The target was a transcriptional regulator from Alistipes.

Target sequence: MKHETSPEKRLAEWERLAEIIRRSGLSINAFALRIGLPRGENLYRIRRGANGISRDLAERIHARYPQYSIRWLLSGDEQE

Starting nanobody binder, numbered sequentially rather than by an antibody scheme: QVQLVESGGGLVQAGGSLRLACIASGRTSNIVAMAWFRQAPGKEREFVAAIRFATDTPYYGESVKGRFTISRDNAKNTVYLQMNRLKPEDTAVYFCAALTNPFRYSFSPSKFDFWGQGTQVTVSS

A model of the two together, with the target as the first chain:
């Protein structure tokens, strides 16, 4: 599958993740551990724009922080 | 619950510079982004620049890219707009605004929860 994502989309994904991490009060590494990742490398890749937010990552975040819907995490569509 | 106070407006000749400041007070920990908008007489309010607090990422309207710079100070409750190479078309009331809803990403005026009173910028030819 060809999957080329615009830099604007990658930045928006990082902005959503960064806001969640900021509100948690945790470092990136601590947040990764909190949601069941072994370390922060996936999150650092998203910060650099190398990766987007995967469904697995969105599910891990939602399981621990149910206020953030999987749909919003993946697409940025506004939620209430 | 967030109050915004602008300063730094005034009269300047074309080609000159001004630096606007916006000081936020109240429940500032909830601020997701702060932005500058401007409104010239008879026109709709126009997005100028924004900065998102989680990343300090700046965003600019097309008409000001390369001329204006948005930044935060070390206190992180004050946002600045450095306006260089000013043109008469930049004449407007400049409003500071704050976004506190983490689920909003557009910079339309309707998405911003708190507004300052505005400061006049006038650029003479």

All structures and mutation effects described here came from computer predictions, not from measurements.

## Mutant 1: Y105K

We begin in the binder's CDR3, where Y105 lay against target E15, R16 and W72 and hydrogen-bonded to the R16 backbone. With Y105K, predicted binding was stronger, and this became the baseline.

The lysine reached a different patch, the target loop at G76 and E78, forming a salt bridge with D77 and a backbone hydrogen bond to E78. Binder R104 also gained a salt bridge to E78. Positive charge probably suited this acidic loop.

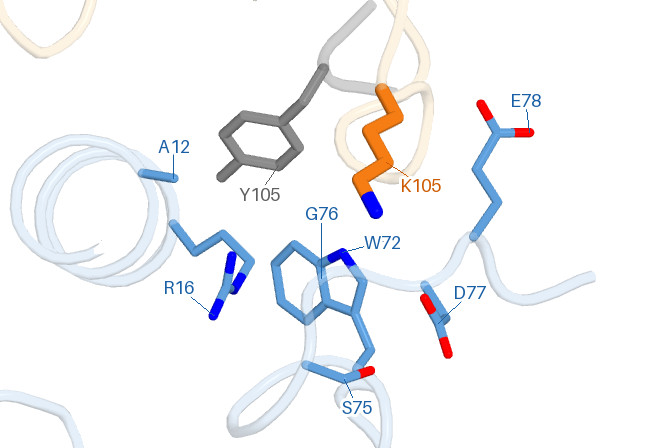
Y105K near target W72, D77 and E78, with the old side chain in gray, the new one in orange and target residues in blue. These views use one predicted model apiece and draw its polar contacts as dashes; the description keeps to bonds found in a majority of the models.

## Mutant 2: F103Q and K105L

Binder F103 rested on target Y68, W72 and Q79, while K105 paired with D77. Combining F103Q and K105L made predicted binding much weaker.

The model could not place the binder reliably. Losing the aromatic ring, the charge or both could have been responsible.

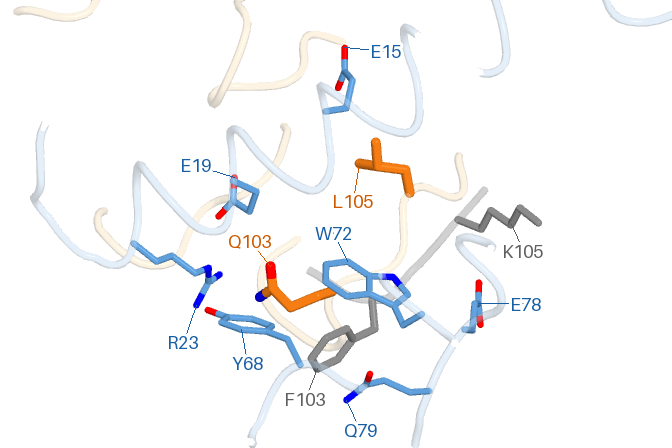
F103Q and K105L overlaid on the baseline pose, near target Y68, W72 and E78.

## Mutant 3: R52Y and S106I

In CDR2, R52 formed a salt bridge with target E15; in CDR3, S106 only grazed target E78. R52Y with S106I gave far weaker predicted binding.

The tyrosine still touched E15 but offered no charge, and the isoleucine found no stable partner. Binder T57 and Y59 settled against E15, while R104 and K105 lost their salt bridges. Weakened charge pairing was a plausible cause, though neither mutation was tried alone.

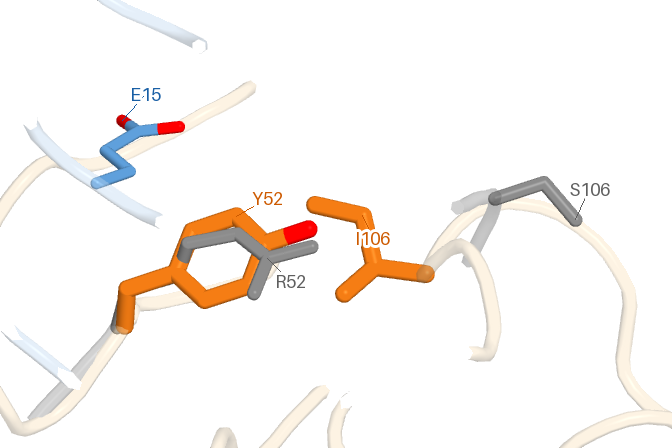
R52Y and S106I, shown with target E15.

## Mutant 4: A54K

A54, in the binder's CDR2, sat against A18 and E19 on a target helix. Predicted binding fell sharply with A54K.

No dependable pose emerged. Lysine might have paired with E19, but there was probably too little room for it.

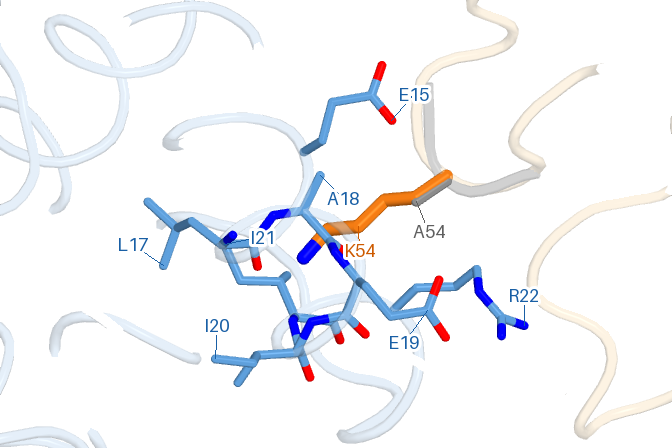
A54K overlaid on the baseline pose, beside target A18, E19 and R22.

## Mutant 5: A54N

A54N put a shorter, uncharged side chain at that same contact with target A18 and E19. Again, predicted binding was much weaker.

The binder's placement was uncertain here too. Taken together, the two replacements suggested a snug site suited to alanine's small methyl group.

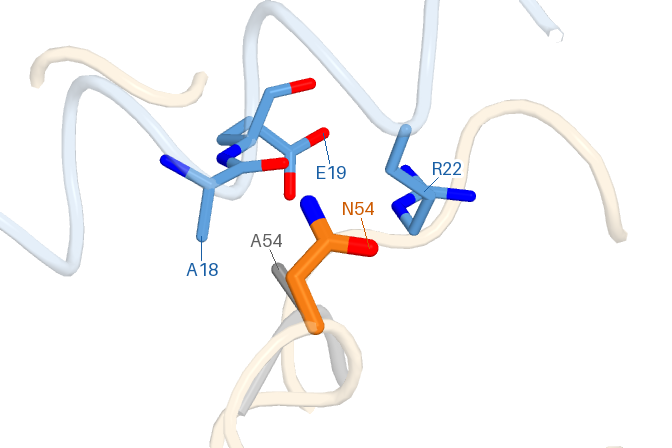
A54N overlaid on the baseline pose, beside target A18, E19 and R22.

## Mutant 6: T57N and F107Y

T57 in CDR2 hydrogen-bonded to target E15, whereas F107 in CDR3 had no consistent target contact. T57N and F107Y together strengthened predicted binding, and both entered the baseline.

The asparagine kept the hydrogen bond and also nestled against E15, while the tyrosine remained uninvolved with the target. A better fit at E15 may have helped, but an indirect effect of Y107 was also possible.

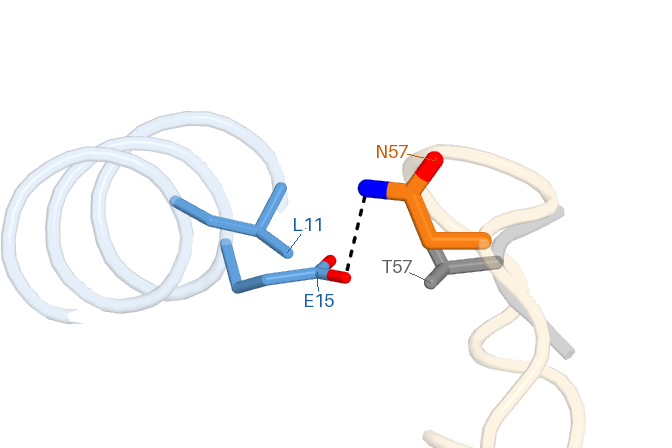
T57N beside target L11 and E15.

## Mutant 7: K105R and S106G

Back in CDR3, K105 engaged target D77 and E78, and S106 brushed E78. The mutant carrying K105R and S106G was predicted to bind more strongly and became the baseline.

Arginine preserved the D77 salt bridge and the backbone hydrogen bond to E78, and added a hydrogen bond to the backbone of target S75. Glycine made no lasting contact. Arginine's broad charged tip may have fitted better, or glycine may have eased the loop's bend.

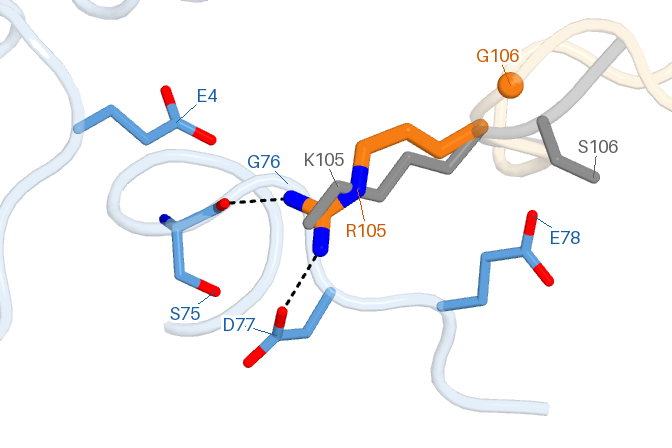
K105R and S106G near target S75, D77 and E78.

## Mutant 8: V32K and F103K

V32 in CDR1 leaned on target E19, and F103 lay on target Y68 and W72. With V32K and F103K, predicted binding became far weaker.

The model found no convincing arrangement. Both mutations put a charge where a nonpolar side chain had packed, which may have disrupted the fit despite the acidic residues nearby.

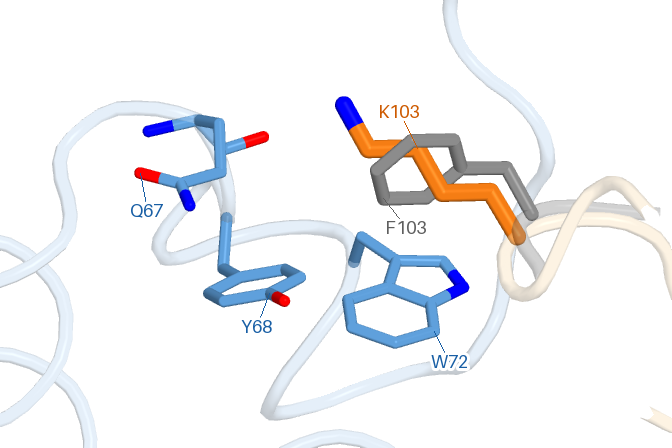
F103K overlaid on the baseline pose, near target Q67, Y68 and W72.

## Mutant 9: R105P

Binder R105 linked to target S75, D77 and E78. R105P weakened predicted binding.

Proline merely rested against E78. With neither a charge nor a backbone NH, it retained none of arginine's polar bonds, which likely explained the decline.

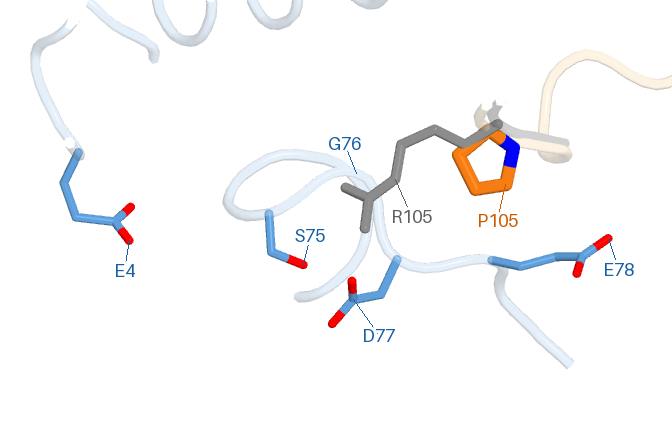
R105P near target S75, D77 and E78.

## Mutant 10: V32R and T55R

Binder V32 touched target E19, while T55 in CDR2 fitted against target W14 and E15 and hydrogen-bonded to the latter. Much weaker predicted binding followed from V32R and T55R together.

The complex had no reliable pose. Either arginine may have been too bulky for a place so close to the helix.

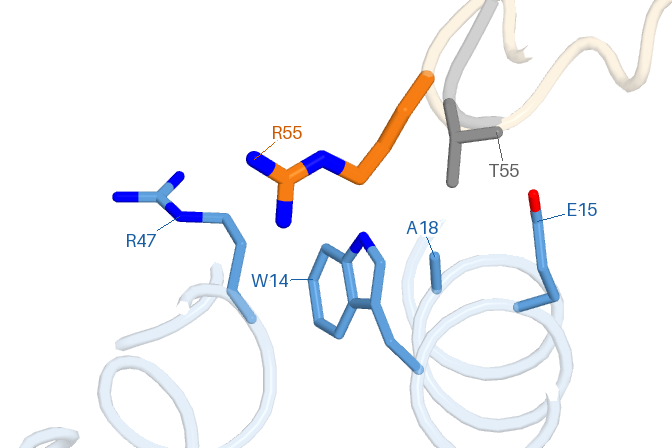
T55R overlaid on the baseline pose, beside target W14, E15 and A18.

## Mutant 11: Y59L and K111W

Y59 in CDR2 touched target L11 and hydrogen-bonded to E15; K111 in CDR3 formed a salt bridge with target E78. Y59L plus K111W left predicted binding far weaker.

Leucine had no persistent contact, and tryptophan only skimmed E78. Binder R104 traded its packing on E78 for a salt bridge, apparently too little to make up for the polar bonds lost.

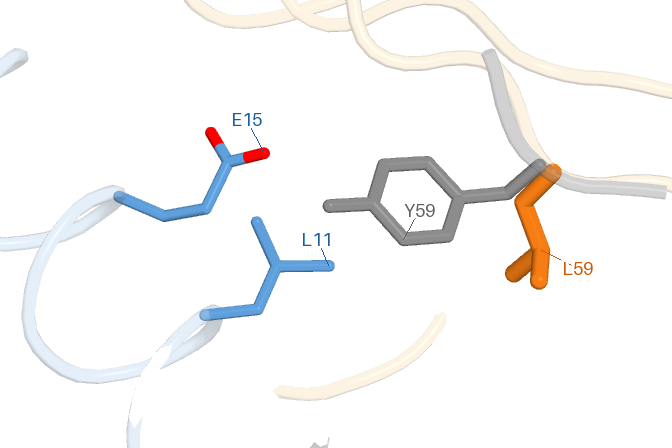
Y59L near target L11 and E15.

## Mutant 12: F103W and R105S

This mutant changed the binder's ring on target Y68 and W72, through F103W, and its partner for target S75, D77 and E78, through R105S. Predicted binding dropped steeply.

Tryptophan kept the aromatic contacts and extended to target Q67 and Q79, and binder Y59 gained packing on E15. Serine kept only the backbone bond to E78. The missing salt bridge may have outweighed the broader contact, or the larger ring may itself have fitted poorly.

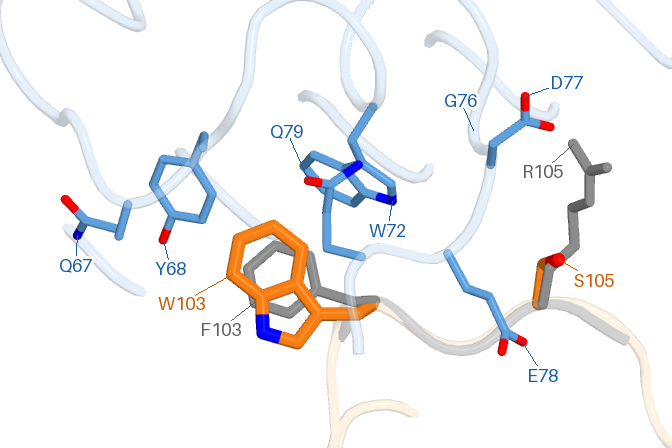
F103W and R105S near target Y68, W72, D77 and E78.

## Mutant 13: Y59G

Y59G removed the binder side chain that spanned target L11 and E15. The prediction was for much weaker binding.

Glycine held on to neither residue. Over in CDR3, R104 lost its packing on E78 and R105 its bond to S75, suggesting that the tyrosine had helped position the whole binder.

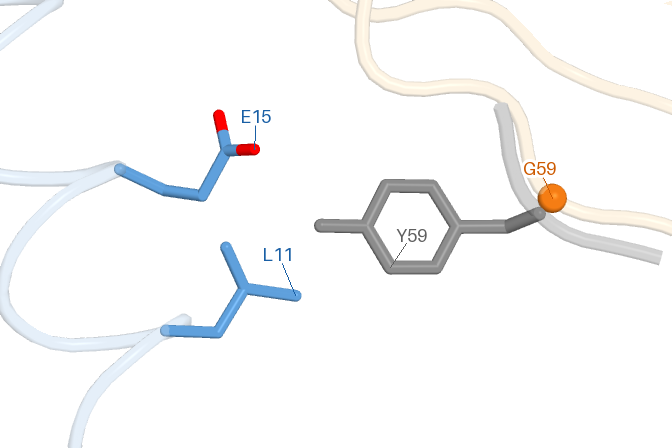
Y59G near target L11 and E15.

## Mutant 14: R52H and P102L

Binder R52 paired with target E15, and P102 in CDR3 lay against target R23. Introducing R52H and P102L greatly weakened predicted binding.

No pose could be trusted. Histidine is shorter than arginine and mostly neutral, and leucine lacks proline's grip on loop shape, so either could have contributed.

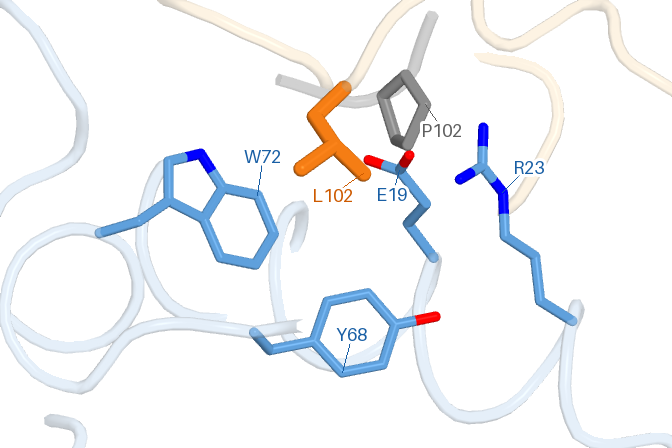
P102L near target E19, R23, Y68 and W72.

## Mutant 15: T55P and R105W

Binder T55 contacted target W14 and E15, while R105 held the loop around target D77. For T55P with R105W, predicted binding was far weaker.

The binder's position was left unresolved. The pair removed a hydroxyl at one acidic patch and a positive charge at the other, plausibly loosening both.

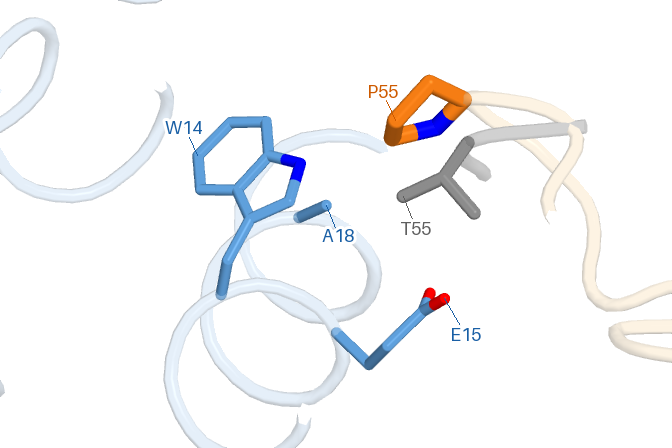
T55P overlaid on the baseline pose, beside target W14, E15 and A18.

## Mutant 16: R105Y and Y107F

R105Y and Y107F restored starting residues, replacing the arginine at target S75, D77 and E78 and a tyrosine with no regular target contact. Predicted binding came out weaker.

Y105 kept the backbone bond to E78 but lay on target A12 and E15, leaving S75 and D77 behind. F107 stayed out of contact. The lost salt bridge was a likely cause, though position 107 could also have mattered.

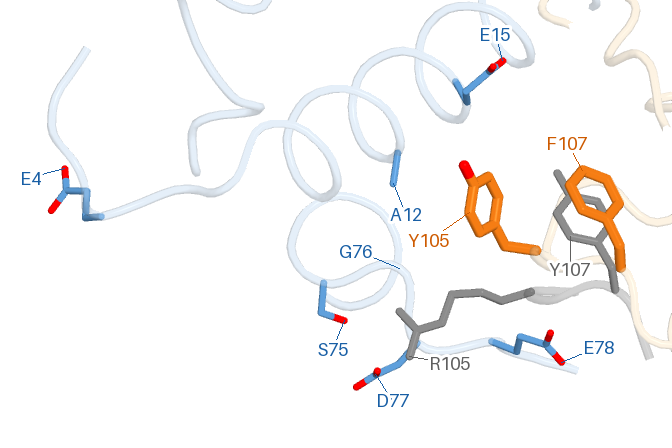
R105Y and Y107F, shown with target A12, E15, D77 and E78.

## Mutant 17: F103K

Here F103K alone replaced the binder's ring on target Y68 and W72. It made predicted binding much weaker.

Lysine hydrogen-bonded to the backbone of target Q67 and touched W72 and E78, but left Y68. Binder R104, R105 and K111 each lost an interaction with E78. The phenylalanine had probably anchored CDR3 on the aromatic patch.

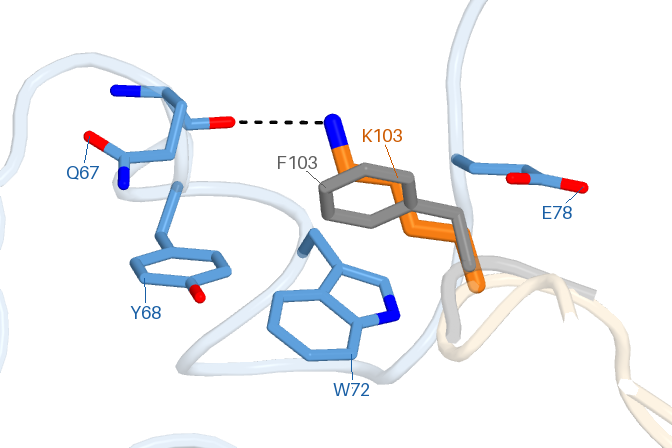
F103K near target Q67, Y68, W72 and E78.

## What the target wanted

Mutant 7 was the best design overall, with a confidently modelled interface and far stronger predicted binding than the start. It carried T57N, Y105R, S106G and F107Y.

Final sequence: QVQLVESGGGLVQAGGSLRLACIASGRTSNIVAMAWFRQAPGKEREFVAAIRFATDNPYYGESVKGRFTISRDNAKNTVYLQMNRLKPEDTAVYFCAALTNPFRRGYSPSKFDFWGQGTQVTVSS

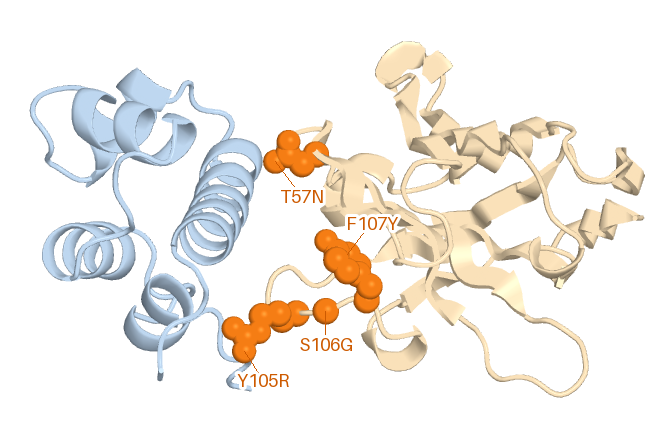
The final complex, with the target in pale blue, the binder in pale orange and side chains that differ from the start as orange spheres.

The predictions favored positive charge facing the target's D77 and E78 loop, above all lysine or arginine at binder position 105, supported by R104 and K111. They favored phenylalanine at 103 on target Y68 and W72. Around target E15, they favored the charge of binder R52 and hydrogen bonds from T55, N57 and Y59, whose ring also reached L11.

Further along that target helix, they favored compact side chains, clearly alanine at binder 54 and more tentatively valine at 32. Binder P102 and backbone hydrogen bonds from S29, N30 and T100 completed the contact at target R22 and R23, although their individual importance went untested.

The predictions argued against enlarging A54, trimming Y59, putting lysine at 103 or removing the charge at 105. Positive charge appeared to help this binder where it had room to reach an acid without displacing a close-fitting nonpolar residue.